# Reading the interface of a minibinder against a sigma-70 family factor

The target is a bacterial sigma-70 family RNA polymerase sigma factor: MIEGKILIWRLKYGSSDALQRIYEKYVAYLVTLATALLNDVSAAEDIVHDVFVSFAQSTEKLRLEGSLKAYLATCVVNRVRDRVRTRQRQPARLDEACSICSTANGPELSAVCGEELQKLSCAITKLPYEQKEVIILHLQGGLMFKQIAESQNLSINTVQSRYRYALDKLRSLLNSEMT

The starting design is a 73-residue helical minibinder: MSEKEKQDKEFNEALEEYDEQFEKFEEKNGGKDPSKKQQLEQLRFLFLLLKELGGDPDKILELMEKFAKLFKQ

A model of the two together, with the target as the first chain:
């Protein structure tokens, strides 16, 4: 459980209210990013935990030129990329990806959430990883295309093309299911 | 003001209100429901993505309002 790991982390590093507040401020955001990329909540939580452990160990050496949010998002994505490259990835389980609205919100809110959000969530799982990464870093992570290009060692043209292709593919998937 | 600029303004105002209700939820619960926080962050991302895809702005606003009510439960 993440809460027990936070308590151990606080004890190890002499208890800093700043570190706890940073964790509480960003953990949901970061787990959401990693879950969207992996379609595996447990793996996402493990990656985010490791990012915070590494962050805590390096705070005295760390110099931020941009936002802390963008820095942590980049750290998470880099670890997700390493996990994806290990080549034992499984296709995302449709149950977890397709049920984002149904189990969390109960029957009333599942009906209100409707097919549109469910279909969008499922459509995201059908994107090639590289296109999904750009969508998430830009919209969820709040990174400009130039920042994404730099952090991922890509040309800005490649980032822009991946974003456009991702949106086009999502529109196509949603329109075919809505007609 | 163009129709698109008006719709963007309405969306941004609704998103600010969604974020405000989410902060109230976190204060009230003291961080005791991390799974629900994660799901609400995922929903926020989906609202942004729906807007980027050209989804019906009124329908997106309706969804945002309905899910903001989850913060009061």
């Amino acid at each position: 459980m993440i809460e027990g790991k936070i308590l151990i982390w606080r004890l190890k590093y002499g208890s800093s209210d700043a570190l706890q507040r940073i964790y509480e401020k960003y953990v949901a955001y970061l787990v959401t990013l990693a879950t969207a990329l992996l379609n595996d909540v447990s793996a996402a939580e493990d990656i985010v935990h490791d990012v915070f452990v590494s962050f805590a160990q390096s705070t005295e050496k760390l110099r931020l030129e941009g936002s802390l949010k963008a820095y942590l998002a980049t750290c998470v994505v880099n670890r997700v990329r390493d996990r994806v490259r290990t080549r034992q990835r499984q296709p995302a389980r449709l149950d977890e990806a397709c049920s984002i609205c149904s189990t969390a919100n109960g029957p009333e809110l599942s009906a209100v959430c409707g097919e549109e959000l469910q279909k969008l969530s499922c459509a995201i799982t059908k994107l090639p990883y590289e296109q999904k990464e750009v969508i998430i870093l830009h919209l969820q992570g709040g990174l400009m295309f130039k920042q994404i290009a730099e952090s991922q060692n890509l040309s800005i043209n490649t980032v822009q093309s991946r974003y456009r292709y991702a949106l086009d593919k999502l529109r196509s998937l949603l329109n075919s299911e809505m007609t | 003001m163009s129709e698109k600029e008006k719709q963007d303004k309405e969306f941004n105002e609704a998103l600010e209100e969604y974020d405000e209700q989410f902060e109230k939820f976190e204060e009230k619960n003291g961080g005791k429901d991390p799974s629900k926080k994660q799901q609400l962050e995922q929903l926020r991302f989906l609202f942004l993505l729906l807007k980027e895809l050209g989804g019906d702005p009124d329908k997106i606003l309706e969804l945002m309002e309905k899910f903001a009510k989850l913060f009061k439960q």

The site is largely helical and hydrophobic. Binder helix 2 lays Phe45, Leu46, Leu49, Leu50 and Leu53 across a surface that includes target Leu117, Leu120, Ile124, Ile135, Leu139, Leu167 and Leu170. Its earlier turns reach target Val31 and Thr32, while helix 3 meets target Val112.

All structures and effects here are computed rather than measured, each effect resting on a prediction model's assessment of the interface. Each mutant carries swaps in the binder and is compared with the working design, the best one so far.

## p.Phe45Tyr+p.Leu53Tyr+p.Leu70Asn

For binding to the target, this trio of swaps is predicted to be severely detrimental. The binder can no longer be placed reliably. Its Phe45 had rested among target Ile124, Ile135, Ile136 and Leu139, and its Leu53 against target Leu167 and Leu170. Burying tyrosine hydroxyls there is probably costly, though no swap is tested alone.

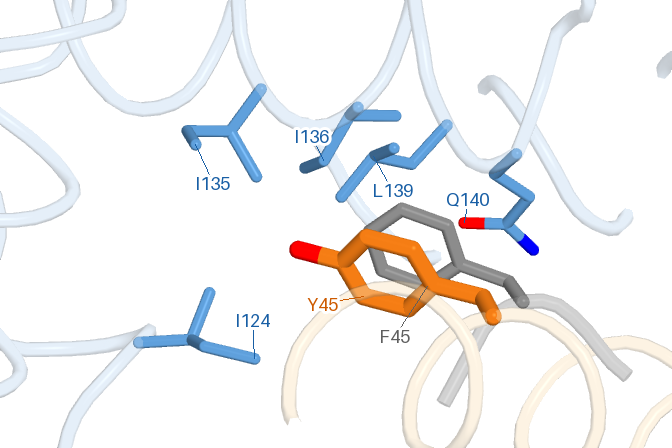
Binder p.Phe45Tyr near target Ile124, Ile136 and Leu139, with the old side chain gray, the new one orange and target residues blue. In every panel, a dashed line is a polar contact in that particular model; the text counts only contacts that most of the models share.

## p.Gln42Ser+p.Leu43Ile

In our computational screen, this pair is predicted to leave binding about unchanged. Binder residue 42 trades target Thr32 for Ile100, and residue 43 only grazes the target in either form. Neither seems decisive here, and the starting design stays.

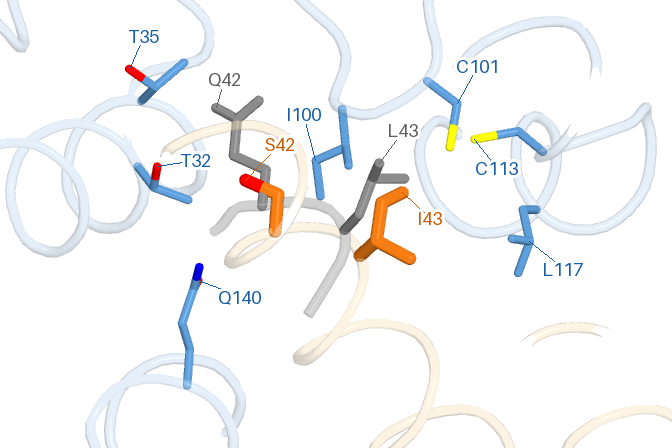
Binder p.Gln42Ser+p.Leu43Ile with target Thr32, Ile100, Cys113 and Leu117.

## p.Leu46Ile+p.Leu63Ile+p.Phe67Gln+p.Leu70Val

These four swaps are expected to leave the binder less able to bind the target. Binder Ile46 still meets target Leu117 and Leu120, but binder Leu50 loses target Glu116 and Leu117, and the light contacts of binder Phe67 disappear. Looser hydrophobic packing may account for the decline.

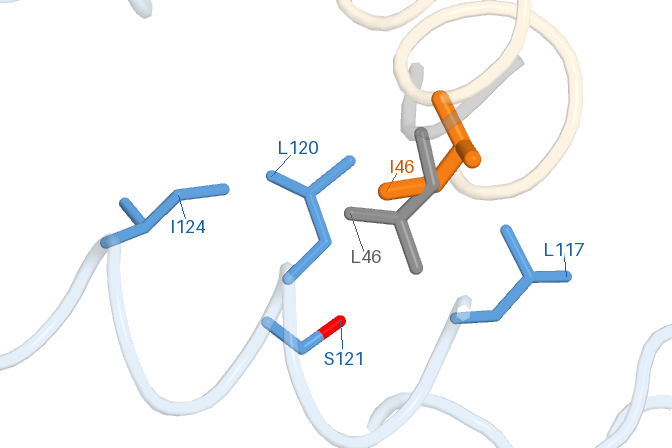
Binder p.Leu46Ile with target Leu117, Leu120, Ser121 and Ile124.

## p.Gln42Met+p.Leu46His+p.Glu52Leu

It seems from the model that this combination, placed in the working design, is unfavorable to binding. Binder His46 gains a hydrogen bond to target Ser121 but leaves Leu117. Binder Leu52 cannot reproduce the glutamate's hydrogen bond to target Tyr163, and also loses Leu167. The new polar contact apparently does not repay these losses.

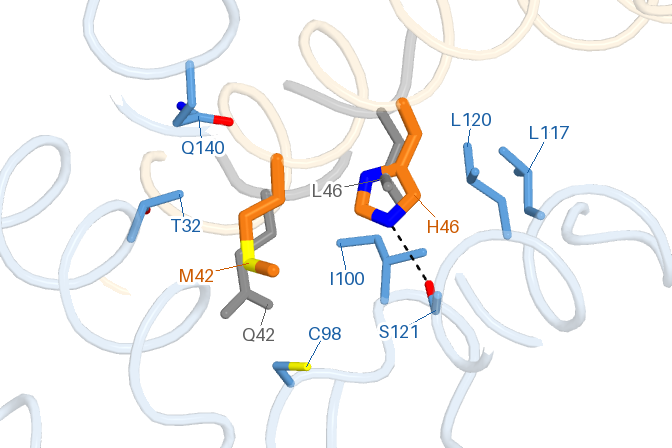
Binder p.Gln42Met+p.Leu46His with target Thr32, Ile100, Leu120 and Ser121.

## p.Ser35His+p.Gln38Ile+p.Phe67Val+p.Leu70Phe

With these swaps applied, predicted binding is enhanced, and this mutant becomes the working design. Binder Phe70 reaches target Glu108, Leu109 and Val112, where leucine made no lasting contact. Binder Ile38 gives up a backbone hydrogen bond to target Thr32, while binder His35 and Val67 make little or no contact. The larger ring plausibly anchors helix 3, but its contribution is not isolated.

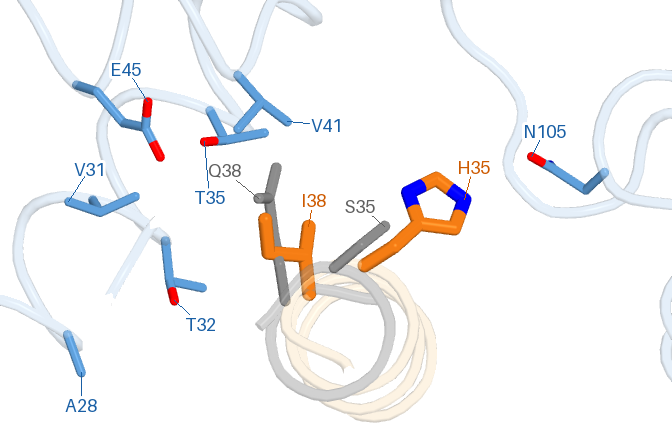
Binder p.Ser35His+p.Gln38Ile with target Val31, Thr32, Thr35 and Val41.

## p.Glu41Asn+p.Phe70His

Set against the working design, this mutant is practically indistinguishable in computed binding and is not kept. Binder Asn41 adds a backbone hydrogen bond to target Gln140. Binder His70 holds target Glu108 and Val112 but loses Leu109, so a more polar ring appears workable at this edge.

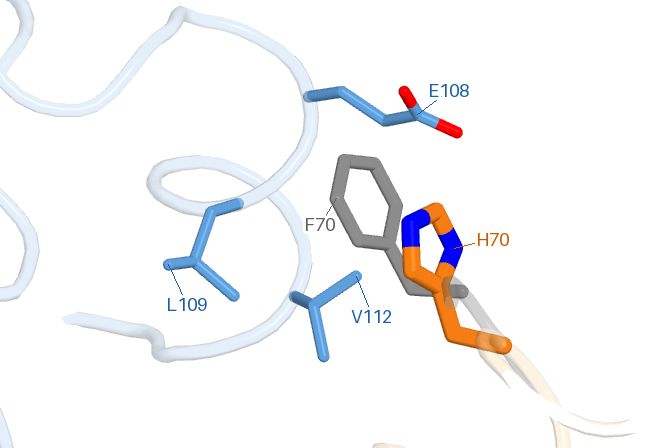
Binder p.Phe70His with target Glu108, Leu109 and Val112.

## p.Lys37Ala+p.Leu53Ile+p.Phe71His

For binding to the target, these swaps are predicted to be neutral, and none is carried forward. Binder Ile53 preserves the leucine's contacts with target Leu167, Leu170 and Arg171, as suits an aliphatic side chain of equal size. Binder residues 37 and 71 release target Ala28 and Leu109, respectively, at little apparent cost.

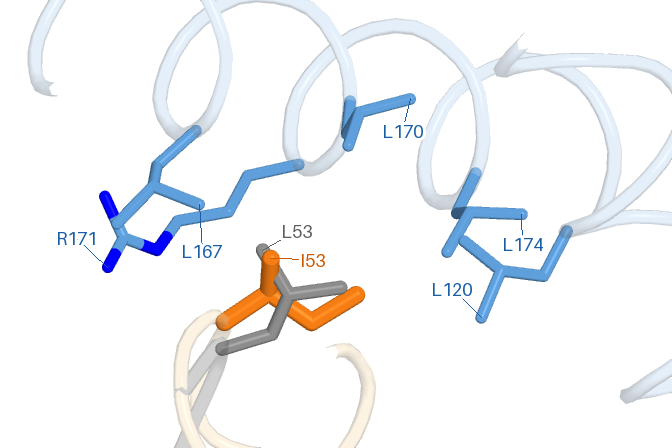
Binder p.Leu53Ile with target Leu167, Leu170 and Arg171.

## p.Glu41Lys+p.Leu43Ile+p.Phe45Met

Our screen predicts that this trio strengthens binding, so it joins the working design. Binder Lys41 adds a backbone hydrogen bond to target Gln140, and binder Ile43 keeps target Leu109 and Cys113. The flexible binder Met45 retains target Ile136, Leu139 and Gln140 while giving up Ile124 and Ile135. Both that hydrogen bond and binder Ile43 have appeared in neutral mutants, so an easier fit for methionine is a tempting explanation, but the gain belongs to the combination.

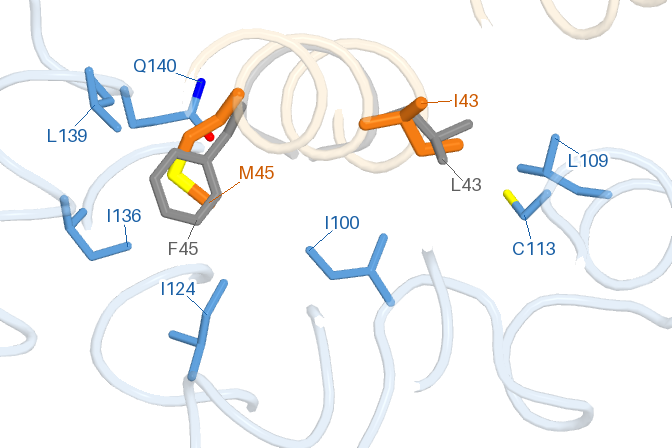
Binder p.Leu43Ile+p.Phe45Met with target Leu109, Cys113, Ile136 and Leu139.

## p.Glu20Lys+p.Leu40Arg+p.Ile43Gly

This mutant is expected to be less able to bind the target. Binder Arg40 loses target Leu109, and binder Gly43 has no side chain to cover target Leu109 and Cys113. Glycine may also loosen the helix. Binder residue 20 stays out of the interface.

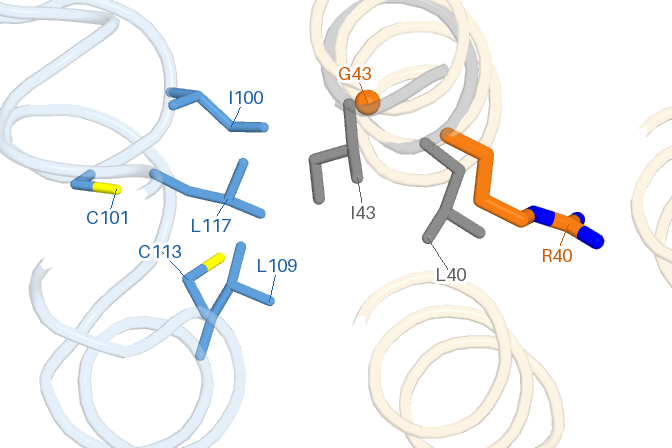
Binder p.Leu40Arg+p.Ile43Gly with target Ile100, Leu109 and Cys113.

## p.Gln39Tyr+p.Leu49Lys+p.Lys59Asp+p.Leu63Phe

In the working design, these swaps seem strongly unfavorable to modelled binding. No dependable arrangement of the complex emerges. Binder Leu49 had been surrounded by target Leu120, Ile124, Ile135, Leu139 and Leu170. A charge in that greasy pocket is the likeliest problem, although the accompanying swaps may contribute.

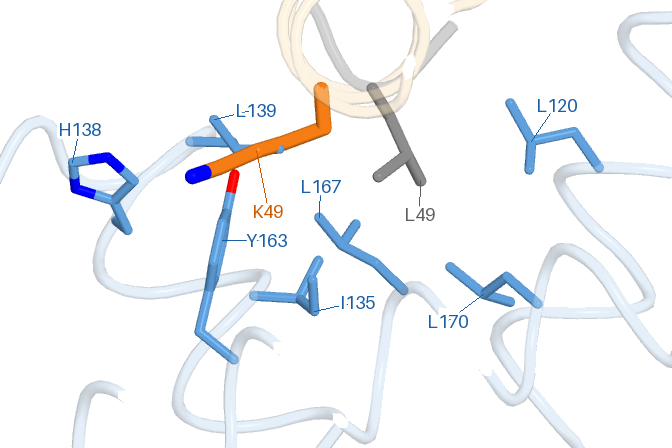
Binder p.Leu49Lys, overlaid on the earlier design's pose, with target Leu120, Ile135, Leu139 and Leu170.

## p.His35Gln+p.Leu49Gln+p.Leu50Phe

With this set applied, predicted binding is greatly reduced. The binder's placement is again uncertain, so we must reason from the old contacts. Binder Gln49 would bury a polar amide in the same pocket, and binder Phe50 might crowd target Leu117 and Leu120, against which leucine had fitted.

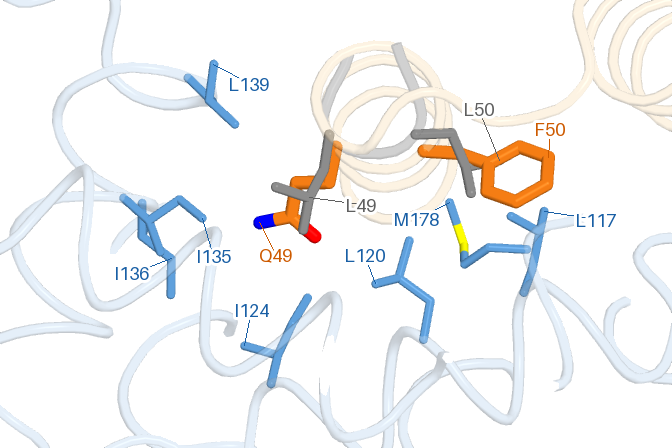
Binder p.Leu49Gln+p.Leu50Phe with target Leu117, Leu120, Ile124 and Leu139.

## p.Lys6Ile+p.Phe71Met

Compared with the working design, this mutant has superior computed binding and takes its place. Neither position touches the target consistently, before or after. Binder Lys66 gains packing against target Val112, but the contacts do not really explain the improvement.

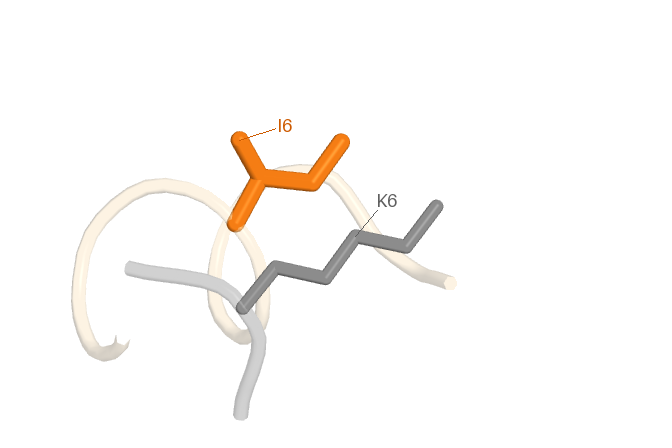
Binder p.Lys6Ile, with no target residue near enough to draw.

## p.Leu46Tyr+p.Glu52Arg+p.Leu53Pro+p.Leu63Ile

For target binding, this combination is predicted to be highly detrimental. Binder Pro53 loses its packing against target Leu167, Leu170 and Arg171, and proline may distort the helix. Binder Tyr46 shifts from target Ile100 and Leu117 toward Ser121 and Ile124, while binder Leu49 and Leu50 also shed contacts. Binder Arg52 still hydrogen-bonds to target Tyr163, which points toward disrupted packing as the trouble.

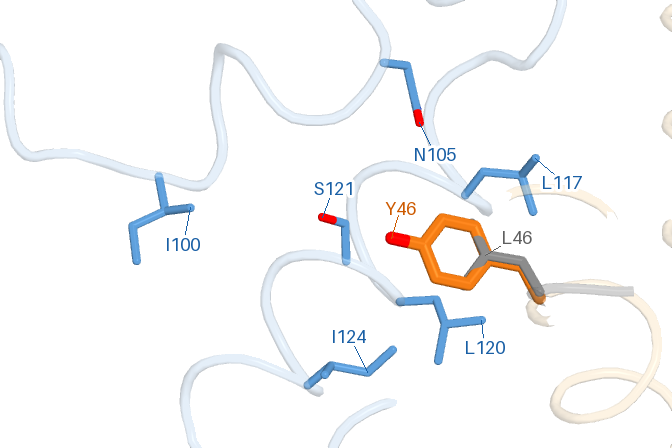
Binder p.Leu46Tyr with target Leu117, Leu120, Ser121 and Ile124.

## p.Leu48Lys+p.Glu65Gln

The screen predicts essentially unchanged binding for this pair, which is not retained. Binder Lys48 still lies against target Leu139 and adds a hydrogen bond to its backbone. Lysine's long aliphatic stem can probably stand in for leucine at this rim position. Binder residue 65 remains off the interface.

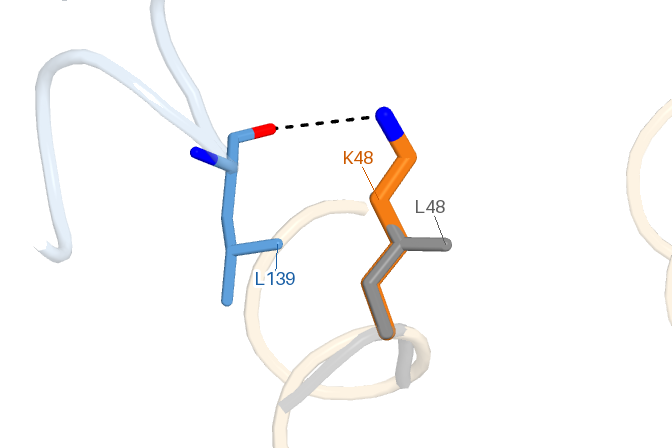
Binder p.Leu48Lys beside target Leu139.

## p.Gln42Arg+p.Met45Ala+p.Leu48Gln+p.Glu52Lys

These swaps are expected to leave the binder far less able to bind. Binder Ala45 is too short for target Ile136 and Leu139, binder Gln48 only brushes that leucine, and binder Lys52 loses target Tyr163 and Leu167. A new hydrogen bond from binder Arg42 to target Asn39 seems poor compensation for uncovering so much hydrophobic surface.

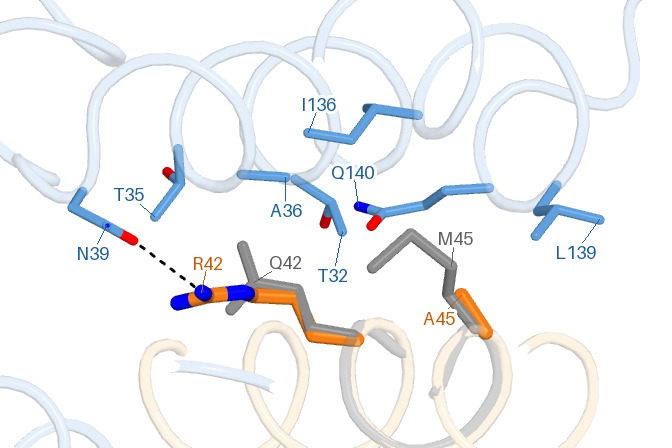
Binder p.Gln42Arg+p.Met45Ala with target Asn39, Ile136, Leu139 and Gln140.

## p.Glu10Ile+p.Lys36Leu+p.Pro57Phe

Placed in the working design, this trio seems inconsequential for predicted binding and is left behind. Binder residues 10 and 57 make no lasting target contact, and residue 36 only skims target Leu109. Contacts shift elsewhere, but the added hydrophobic groups find almost nothing on the target to cover.

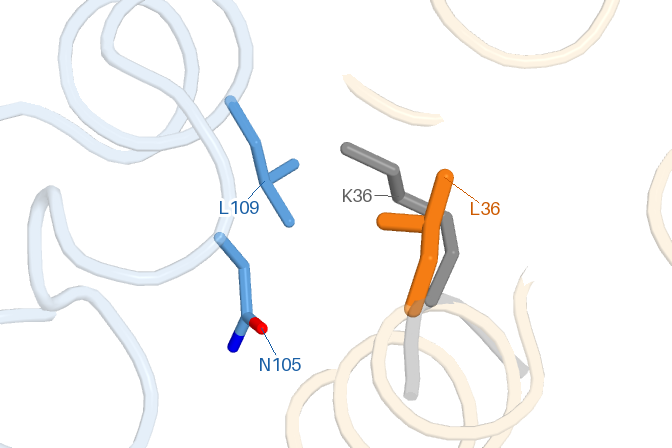
Binder p.Lys36Leu with target Asn105 and Leu109.

## p.His35Arg+p.Lys37Arg+p.Leu53Phe+p.Lys66Arg

With these swaps applied, modelled binding is reduced. Binder Phe53 extends to target Leu174, but binder residues 52 and 53 lose their backbone hydrogen bonds to target Arg171, and the bond to target Tyr163 goes too. The bulkier ring may displace this end of the helix. Binder Arg35 also leaves target Val41, whereas the other new arginines preserve the lysines' contacts.

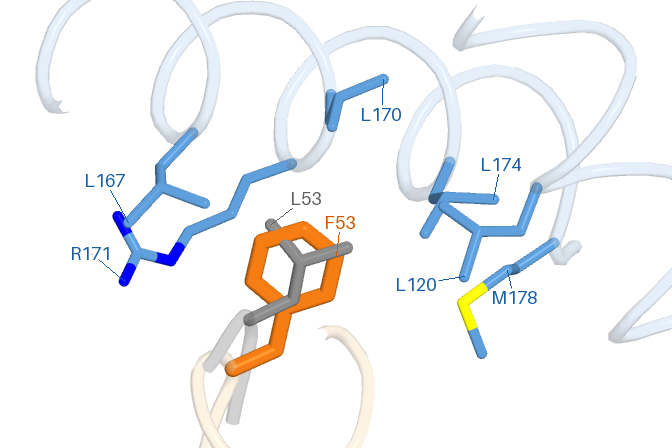
Binder p.Leu53Phe with target Leu167, Leu170, Arg171 and Leu174.

## p.Glu52Met+p.Leu53Lys+p.Val67Ile+p.Phe70Ser

Set against the working design, this mutant is far inferior in predicted binding. The model cannot settle on a complex. Binder Lys53 would bring charge against target Leu167 and Leu170, binder Met52 lacks the carboxylate that engaged target Tyr163, and binder Ser70 lacks the ring that covered target Leu109 and Val112. Any of these could contribute.

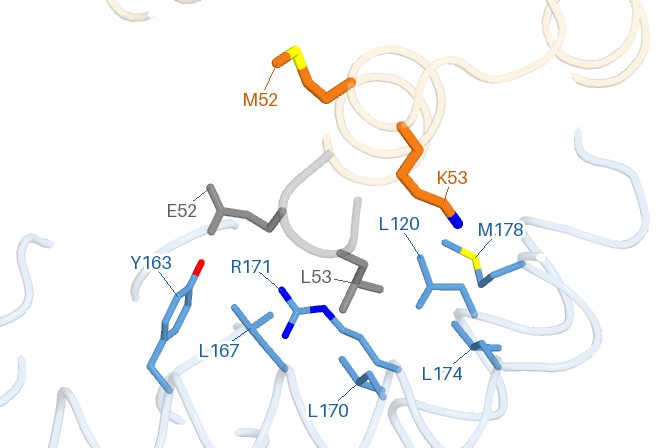
Binder p.Glu52Met+p.Leu53Lys, overlaid on the earlier design's pose, with target Tyr163, Leu167, Leu170 and Arg171.

## The resulting design

The best design overall is the working design established by p.Lys6Ile+p.Phe71Met: MSEKEIQDKEFNEALEEYDEQFEKFEEKNGGKDPHKKIQLKQIRMLFLLLKELGGDPDKILELMEKVAKFMKQ

It also carries p.Ser35His+p.Gln38Ile+p.Phe67Val+p.Leu70Phe and p.Glu41Lys+p.Leu43Ile+p.Phe45Met. Its interface is modelled with confidence, and its predicted binding is far better than the starting design's.

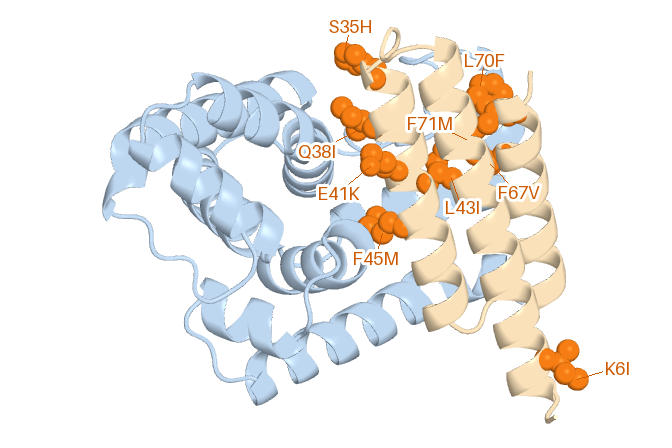
The final complex, with the target pale blue, the binder pale orange and side chains that differ from the start shown as orange spheres.

## What this target wants from a binder

The predictions favor a helix with a medium-sized aliphatic face. Binder Leu49 occupies its center, with Leu46 and Leu50 covering target Leu117 and Leu120. Binder position 45 suits methionine or phenylalanine against target Ile136 and Leu139, and position 53 suits leucine or isoleucine against target Leu167 and Leu170. Binder Glu52 is worth keeping for target Tyr163, as is the backbone geometry that engages target Arg171.

Around target Leu109, Val112 and Cys113, the predictions favor aliphatic side chains at binder positions 40 and 43 and a ring at 70. Rim position 48 tolerates lysine.

They disfavor polar residues at binder position 49; proline, lysine or large aromatics at 53; rings at 46; and cutting back 43 or 45. Because every mutant combines swaps, these preferences remain inferences about the individual positions.